Fitting an antibody to the helices of an Hpt domain

The target, an Hpt domain-containing protein from an unclassified Anaerocolumna, presents a helical face where nonpolar side chains lie among many glutamates. An antibody Fv must cover the greasy patches without stranding the neighbouring charges away from water. All structures and binding outcomes here are computed estimates, and none has been measured.

Target sequence: MDEIIVDIYSFRKDAGLDYDTLKELYFIFAEEIIQEKNEINTYLEQNKAEELLPVVHKMKGIASSYRTPVILEIAVGLESKLKNKDFDTLEPVINQLNKAIAQVADAIALYFQN

Starting Fv: VH: EVKLEESGGGLVQPGGSMKLSCAASGFNLSLFRMDWVRQSPEKGLEWVAEIGYKPRDYAIHYAESVKGRFTVSRDDSKSSVYLQMNSLRAEDTGIYYCSGIFFRYWGQGTLVTVSA VL: QVVLTQSPGIMSASPGEKVTITCSASSSVSLMYWFQQKPGTSPKLWIYSASNLISGVPARFRGSGSGTSYSLTISRMEAEDAATYYCQQAFDYPYTFGGGTKLEIK

Backbone model:
Amino acid sequence: MDEIIVDIYSFRKDAGLDYDTLKELYFIFAEEIIQEKNEINTYLEQNKAEELLPVVHKMKGIASSYRTPVILEIAVGLESKLKNKDFDTLEPVINQLNKAIAQVADAIALYFQN
Amino acid sequence: EVKLEESGGGLVQPGGSMKLSCAASGFNLSLFRMDWVRQSPEKGLEWVAEIGYKPRDYAIHYAESVKGRFTVSRDDSKSSVYLQMNSLRAEDTGIYYCSGIFFRYWGQGTLVTVSA
Amino acid sequence: QVVLTQSPGIMSASPGEKVTITCSASSSVSLMYWFQQKPGTSPKLWIYSASNLISGVPARFRGSGSGTSYSLTISRMEAEDAATYYCQQAFDYPYTFGGGTKLEIK
């Protein structure tokens, strides 16, 4: 399957929204996901990995809502590790997540450039 | 065009009940969480409740002032959200708005007056 | 619960004056919204995520801030800007609003 960073086209069709509303929503979404990422990084810096599960669950819902399969896939994997208390292997996955969030933010900005 | 229309407000005595409706059109309600916000001269704007949707497991959140008395619900097949208000108090008086798409759109509001 | 304190509660400005409205949070917040409301109408989302203007909002409006301190600025007041402005945080439940700033034209 080709890499789909964020499927704005299908979301627009399903939601029935005009271009300006869609743009505003996706910029709000990008900010929301960045804030969840910042919260995750803060908990890691404080050695509070056990506090991550609610944040990752929220991120999974956000990613599913806005059709971002790359973030969703990583969030599902991270949630699984947290549920199994596999805390020693979190950092590589969180690095992947940070990268995916940057990719999505760039794709949103590019889509609404015009 | 996105439209939200509240209905069901009116005059009610303390201790009474009332059900508000919010009809949505011009977008697919099932893709969004929806909120109720009220406004009064004494308290200004006050968030009341939120109902999630399927990707959020239909999670419901309430302001502390209404927990146990108000119930928010949705019927996506009717493009509608509801607020059941029980054990109403004078402090519940205000204009009730439904709001959606991350507070981007608001209805016109429906007035609820709780008075003896 | 995050308490949002707006200042001033009421102010007047002449056409062309710079207007600044502040919103102070009792603890750090990340997602600050601003609404404009005129008498007899519902609130309108005006600024989202602290600094982004909703489509159609005039460029003379600016949002700024982070953490516990946020502001809405109008570079040059116009008569149509007379309204009540509210800040809102919508990141942590319960969502909370500021008390409002009524901006009047002189």
């Amino acid at each position: 399957m080709d890499e789909i960073i964020v499927d704005i086209y299908s979301f627009r069709k399903d939601a029935g929204l005009d271009y300006d509303t869609l743009k505003e929503l996706y910029f709000i979404f990008a900010e929301e996901i960045i804030q969840e990422k910042n919260e995750i990084n803060t908990y890691l810096e404080q050695n509070k990995a056990e506090e991550l599960l609610p944040v990752v669950h929220k991120m999974k819902g956000i990613a599913s809502s806005y059709r971002t399969p790359v973030i969703l896939e990583i969030a599902v994997g991270l949630e699984s590790k947290l549920k199994n208390k596999d805390f020693d292997t979190l950092e590589p996955v969180i690095n992947q997540l940070n990268k995916a969030i940057a990719q999505v933010a760039d794709a949103i900005a590019l889509y609404f450039q015009n | 065009e996105v439209k939200l229309e509240e209905s069901g407000g009116g005059l009610v005595q303390p201790g009474g009940s009332m059900k508000l409706s919010c009809a949505a059109s011009g977008f697919n309600l099932s893709l969004f969480r929806m909120d109720w916000v009220r406004q009064s001269p004494e308290k200004g704007l006050e968030w009341v409740a939120e109902i999630g949707y399927k990707p959020r497991d239909y999670a419901i959140h309430y302001a502390e002032s209404v927990k146990g008395r108000f119930t928010v619900s949705r019927d996506d097949s009717k493009s509608s959200v509801y607020l059941q208000m029980n054990s109403l108090r004078a402090e519940d008086t205000g204009i009730y708005y439904c709001s959606g798409i991350f507070f981007r759109y608001w209805g016109q509001g429906t007035l609820v007056t709780v008075s003896a | 619960q995050v308490v949002l304190t707006q200042s001033p509660g009421i102010m007047s400005a002449s056409p062309g004056e710079k207007v600044t409205i502040t919103c102070s949070a009792s603890s750090s917040v990340s997602l600050m919204y601003w609404f404009q409301q005129k008498p007899g109408t519902s609130p309108k989302l005006w600024i989202y995520s602290a600094s982004n203007l909703i489509s159609g909002v005039p460029a003379r409006f600016r949002g700024s801030g982070s953490g516990t301190s946020y502001s809405l600025t109008i570079s040059r007041m116009e008569a149509e800007d007379a309204a009540t402005y509210y800040c809102q945080q919508a990141f942590d439940y319960p969502y909370t609003f500021g008390g409002g700033t009524k901006l009047e034209i002189k």

Numbering runs sequentially along each chain. Binder residues are marked heavy-chain or light-chain, and unmarked residues belong to the target. Each mutant is compared with the parent sequence, the best design so far.

Is heavy-chain Y105N/light-chain Y48T predicted to be enhancing, neutral or detrimental? Strongly detrimental. In the parent, heavy-chain Y105 hydrogen-bonds to T21, and light-chain Y48, a framework residue, covers E24, F27 and I28. The mutant cannot be placed reliably, perhaps because two rings are lost at once.

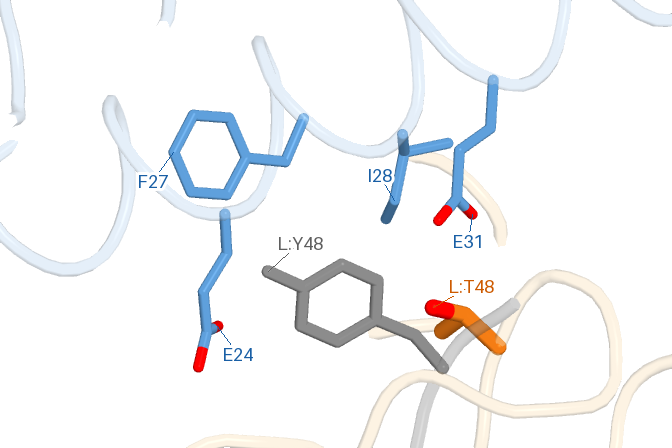
Light-chain Y48T beside target E24, F27, I28 and E31, with the old side chain gray, the new one orange and the target blue. Dashes in these pictures mark polar contacts in a single prediction; the text follows the consensus of the predictions, so the two can differ.

What is the expected effect of heavy-chain R56F/light-chain L31K? It should enhance binding, and this mutant becomes the parent. Heavy-chain F56 in CDR-H2 rests on G61 and I62 as arginine did, and a ring may suit that nonpolar patch better. Light-chain K31 touches only E31 where leucine also reached E32 and Q35, but brings positive charge to an acidic stretch.

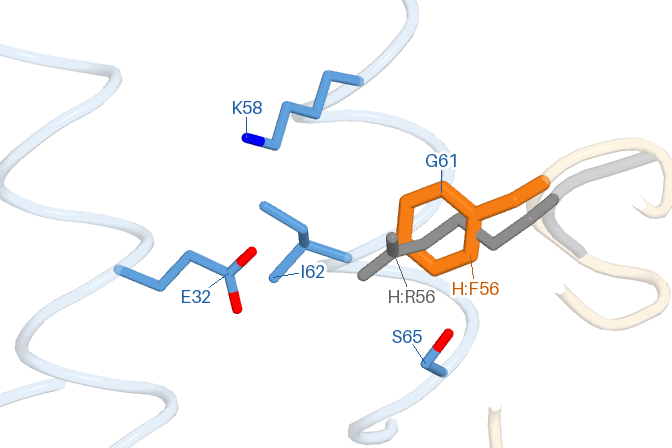
Heavy-chain R56F near target E32, K58, G61, I62 and S65.

With heavy-chain N28D/R104S and light-chain S55F, does the binder hold on differently? Yes, it is predicted to lose much of its hold. Heavy-chain N28 hydrogen-bonded to the backbone of D14 and A15, heavy-chain R104 paired with E24, and light-chain S55 bonded to D20 and E24. Three polar attachments change together, and no dependable arrangement emerges.

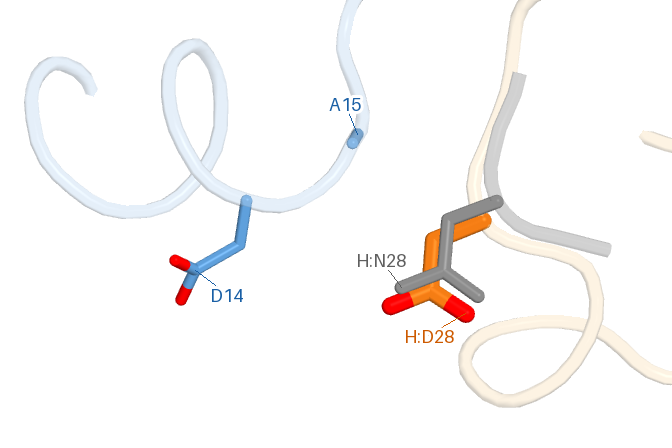
Heavy-chain N28D beside target D14 and A15.

Does heavy-chain N28D/F56M with light-chain S55I/F91L show enhanced affinity? No, predicted affinity is greatly diminished, and the binder shifts. Heavy-chain D28 loses contact, plausibly because aspartate cannot donate asparagine's side-chain hydrogen bond. Heavy-chain M56 only grazes the target, light-chain I55 loses D20, and light-chain L91 leaves Q35 for K58. Heavy-chain F32 also slips off A15, L17 and L25.

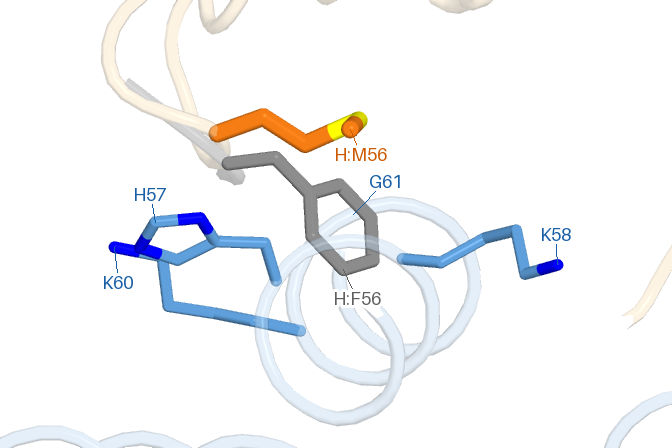
Heavy-chain F56M near target H57, K58, K60 and G61, with the old binder superimposed on the new pose.

Suppose heavy-chain F32Y/Y53Q were introduced: what would happen? Predicted binding would weaken sharply, leaving no trustworthy model. Heavy-chain F32 in CDR-H1 sits among F11, A15, L17 and L25, where an added hydroxyl might find no partner. Heavy-chain Y53 also surrenders the ring and hydroxyl that met S65.

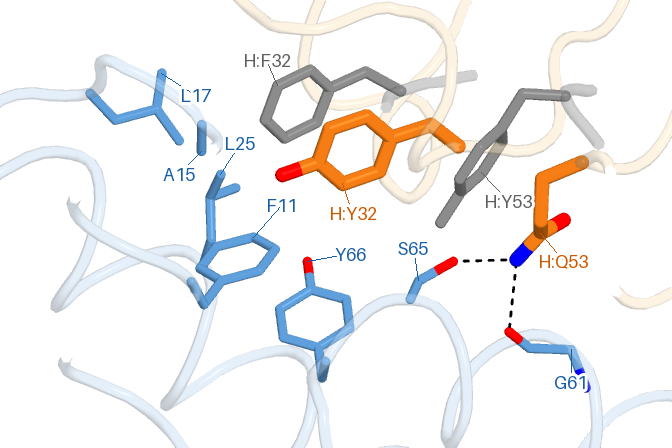
Heavy-chain F32Y/Y53Q with target F11, A15, L17, L25, G61, S65 and Y66.

Does heavy-chain P55K/F56R/F102R bind less or more avidly? Less avidly, by prediction. Heavy-chain R102 in CDR-H3 keeps L25 and I28 and pairs with E32, but loses Y66. Heavy-chain K55 trades G61 for S64 and approaches R67, while heavy-chain R56 approaches K58. Repulsion between these positive charges may outweigh the new salt bridge.

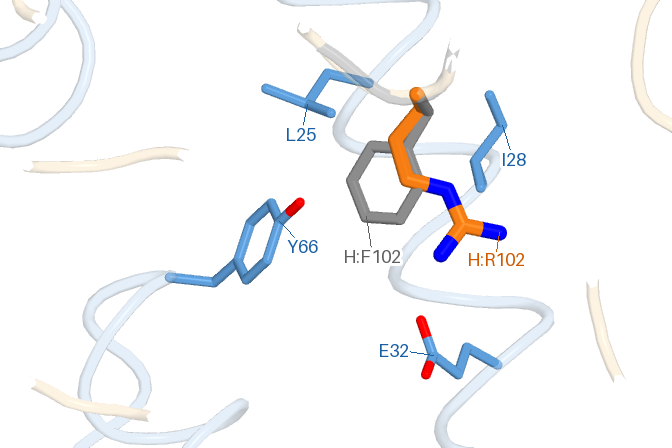
Heavy-chain F102R among target L25, I28, E32 and Y66.

Is heavy-chain F32L/R104N/Y105P enhancing, neutral or detrimental? The prediction is severely detrimental, with no credible placement. The replacements shrink the side chain in the F11 pocket, remove the charge facing E24 and delete the hydroxyl bonded to T21. Proline may also distort CDR-H3.

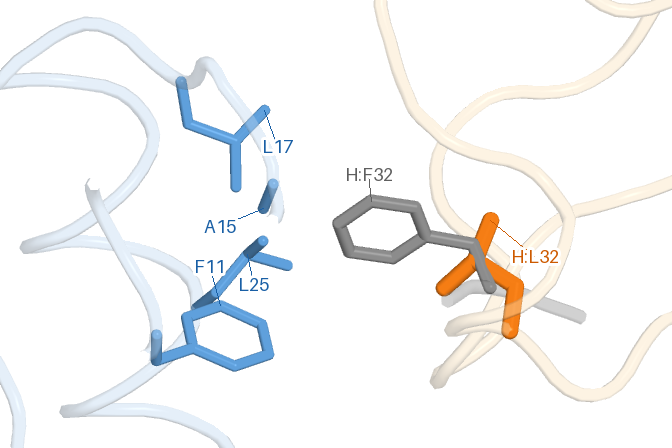
Heavy-chain F32L among target F11, A15, L17 and L25.

What should we expect from heavy-chain N28V/light-chain S30D? Binding is expected to diminish greatly, and the complex is too uncertain to inspect. Valine lacks the amide that bonded to the D14 backbone. Aspartate replaces a serine bonded to Q35, and may be repelled by nearby glutamates.

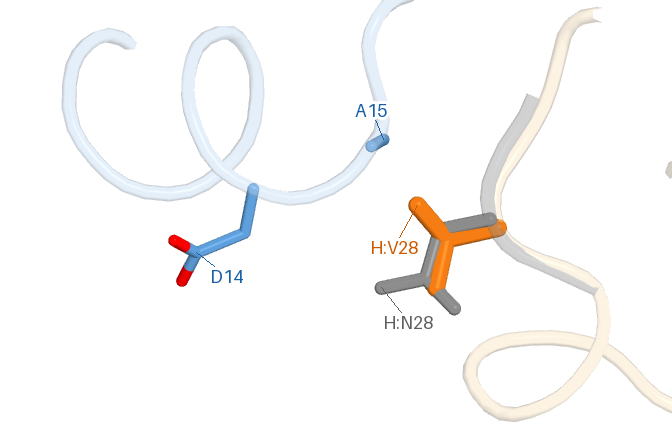
Heavy-chain N28V beside target D14 and A15.

If we swap in heavy-chain F102Y with light-chain Y33I/Y48L/F91Y, does the hold change? Yes, the modelled hold loosens. Heavy-chain Y102 adds hydrogen bonds to E32 and Y66, and light-chain Y91 adds one to E39. However, light-chain I33 loses tyrosine's bond to E31, light-chain L48 retains only I28, and heavy-chain R33 parts from E32. The losses apparently dominate.

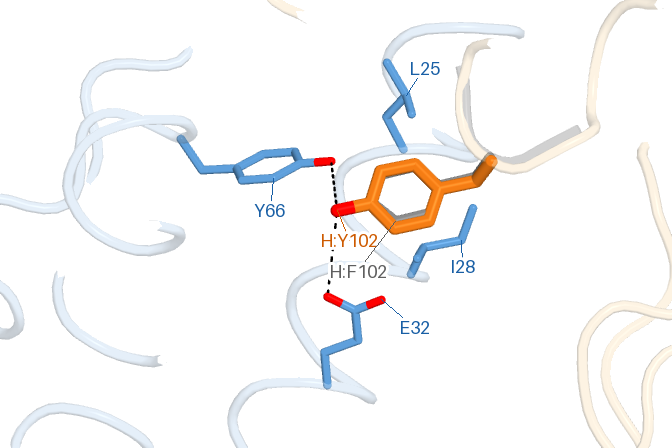
Heavy-chain F102Y among target L25, I28, E32 and Y66.

Is affinity enhanced in heavy-chain Y105H/light-chain I54Y? No, computed affinity falls steeply, and no convincing complex forms. Histidine may not reach T21 as tyrosine did, while the bulkier light-chain Y54 may crowd E24, which isoleucine rested against.

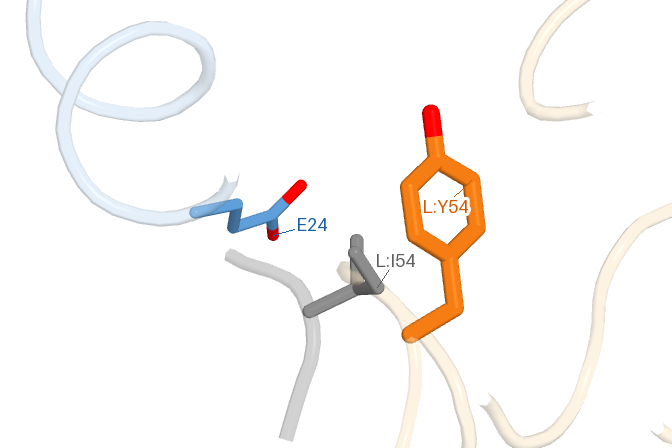
Light-chain I54Y beside target E24.

Suppose heavy-chain F27Y and light-chain S30H/Y48E were introduced: what then? Little change in binding is predicted, so the parent stays. Either ring at heavy-chain 27 merely brushes A15 and L17. Light-chain E48 keeps I28 but loses F27 and brings like charge near E24. Light-chain H30 bonds to E39 as well as Q35, possibly compensating.

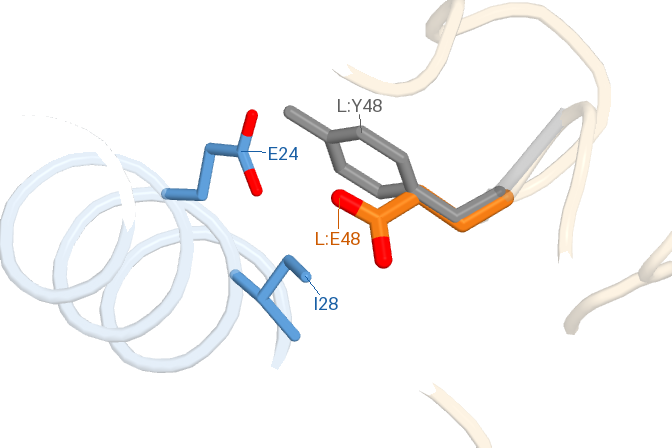
Light-chain Y48E near target E24 and I28, with the old binder superimposed on the new pose.

Does heavy-chain R104L with light-chain N52K/F91Y/D92T bind less or more avidly? More avidly in the prediction, making it the new parent. Heavy-chain L104 exchanges the E24 salt bridge for contact with E24 and I28. Light-chain K52 pairs with E31, where asparagine had no steady partner, and light-chain Y91 moves from Q35 to hydrogen-bond with E39. Light-chain 92 stays clear of the target, though shedding its negative charge could help.

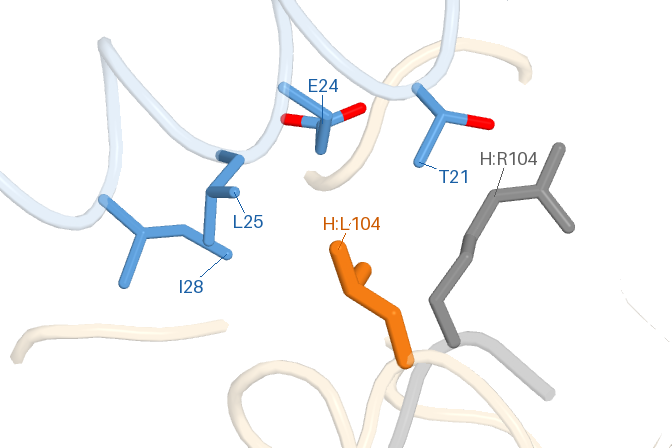
Heavy-chain R104L near target T21, E24, L25 and I28.

Is heavy-chain F56R/L104R enhancing, neutral or detrimental? It is predicted to be detrimental. Heavy-chain R56 loses I62 and sits near the like charge of K58. Heavy-chain R104 regains the E24 salt bridge but loses I28. Together, the nonpolar residues seem preferable to the original arginines.

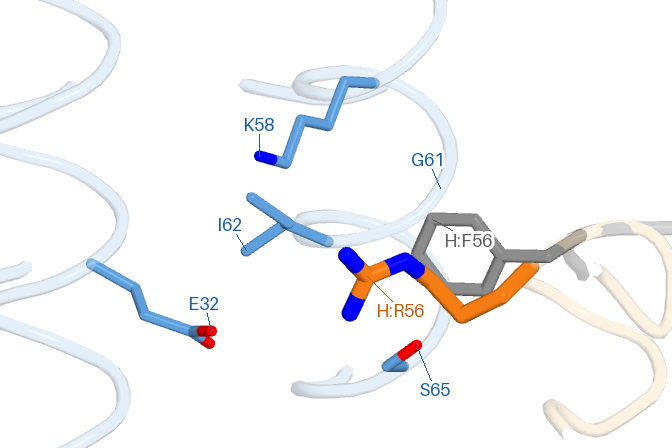
Heavy-chain F56R near target E32, K58, G61, I62 and S65.

What effect is expected from heavy-chain I101Q/L104R with light-chain I54V? A large loss of binding is expected. Heavy-chain Q101 still touches L25, and heavy-chain R104 turns there from E24 and I28, while heavy-chain F32 and F102 lose it. Light-chain V54 scarcely reaches E24. Surrounding L25 with polar groups is a plausible cause.

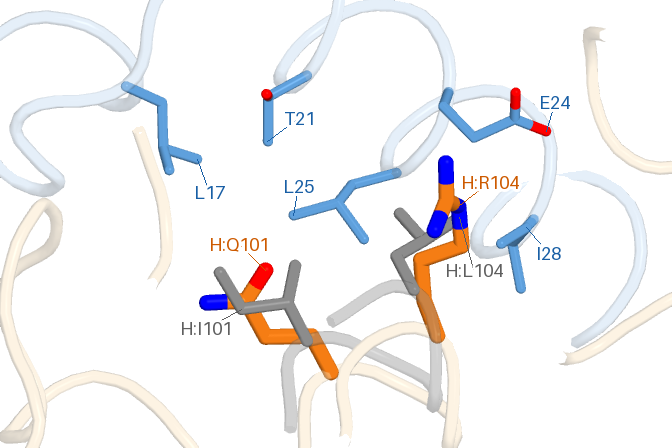
Heavy-chain I101Q/L104R near target L17, T21, E24, L25 and I28.

Does swapping in heavy-chain L31Y with light-chain S30M/Y33F/Y48F alter the hold? Yes, the predicted hold is far weaker. Heavy-chain Y31 keeps D14 but loses A15, and light-chain F33 lacks the hydroxyl that bonded to E32. Light-chain M30 still meets Q35, and light-chain F48 keeps its neighbours. These modest changes hardly explain so large a drop.

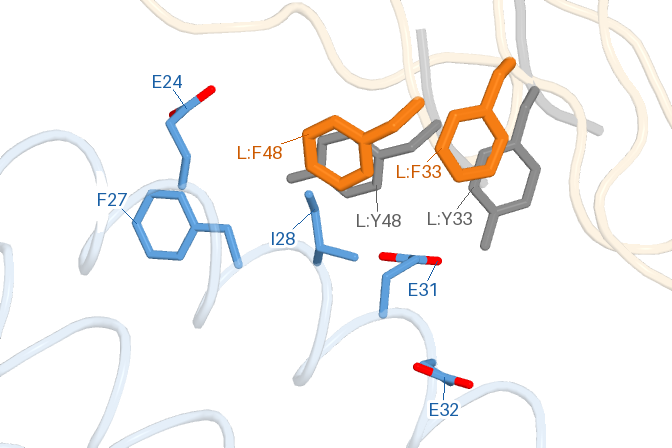
Light-chain Y33F/Y48F near target E24, F27, I28, E31 and E32.

Does heavy-chain F102L/light-chain S55G enhance affinity? No, predicted affinity is comparable, and the parent is retained. Leucine loses Y66 but still covers L25 and I28. Glycine loses serine's side-chain bond to E24 but keeps the backbone one. The surviving contacts appear sufficient.

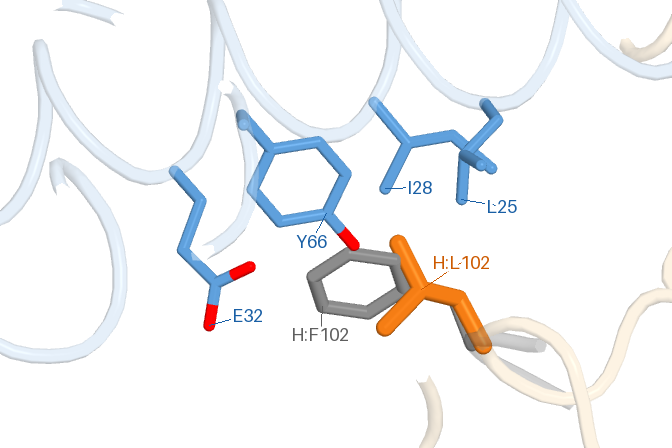
Heavy-chain F102L among target L25, I28, E32 and Y66.

What would happen if heavy-chain I101L and light-chain S30T/M32L were introduced? Predicted binding would improve, and this mutant becomes the parent. Heavy-chain L101 still meets L25, light-chain T30 still meets Q35, and light-chain 32 stays off the target. Heavy-chain F102 gains I62 while heavy-chain L104 loses I28, so the contacts offer no clear explanation.

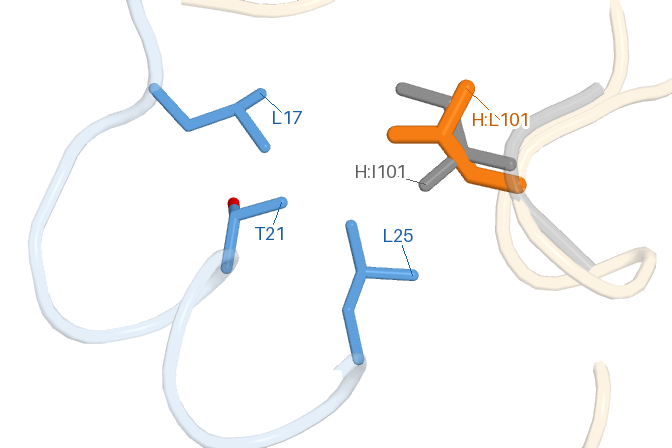
Heavy-chain I101L near target L17, T21 and L25.

Does light-chain K52H/L53H bind less or more avidly? About equally avidly, by prediction, so the parent stands. Light-chain H52 replaces the E31 salt bridge with a hydrogen bond, which seems adequate. Either residue at light-chain 53 only skims E24.

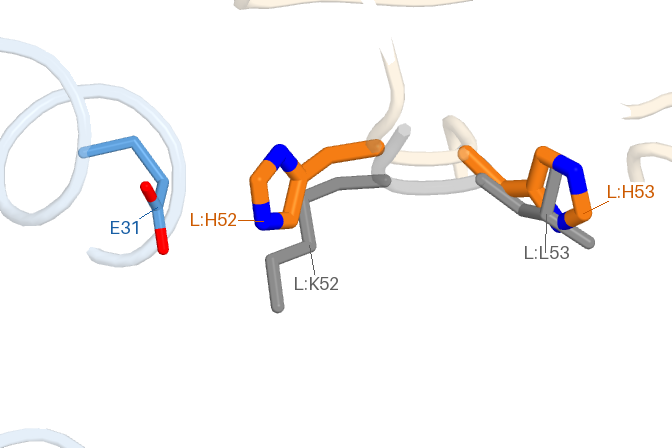
Light-chain K52H/L53H beside target E31.

The best design carries heavy-chain R56F/I101L/R104L and light-chain S30T/L31K/M32L/N52K/F91Y/D92T. Its interface is confidently modelled, and its predicted binding is far better than at the start.

Final Fv: VH: EVKLEESGGGLVQPGGSMKLSCAASGFNLSLFRMDWVRQSPEKGLEWVAEIGYKPFDYAIHYAESVKGRFTVSRDDSKSSVYLQMNSLRAEDTGIYYCSGLFFLYWGQGTLVTVSA VL: QVVLTQSPGIMSASPGEKVTITCSASSSVTKLYWFQQKPGTSPKLWIYSASKLISGVPARFRGSGSGTSYSLTISRMEAEDAATYYCQQAYTYPYTFGGGTKLEIK

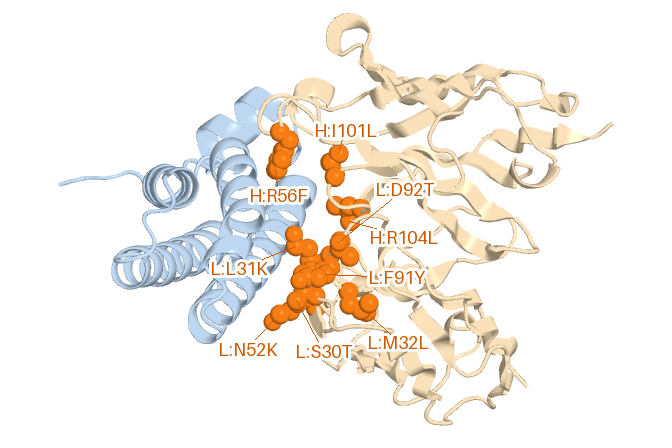
The final complex, with the target pale blue, the binder pale orange and the side chains that differ from the start as orange spheres.

What does this target want? Replacements always came in groups, so individual preferences remain inferences. The predictions favor a nonpolar heavy-chain centre: phenylalanine at 32 against F11, A15 and L25, phenylalanine at 56 over G61 and I62, leucine at 101 and 104, and phenylalanine or leucine at 102 against I28. They also favor keeping heavy-chain N28 at the D14 backbone and heavy-chain Y105 at T21.

Along the acidic edge, the predictions favor positive charges and hydrogen-bond donors: light-chain K31 for E32 and E36, light-chain Y33 for E32, lysine or histidine at light-chain 52 for E31, and light-chain Y91 for E39. They argue against positive charges near K58 and R67, polar side chains crowded around L25, and sacrificing nonpolar contact merely to add a salt bridge.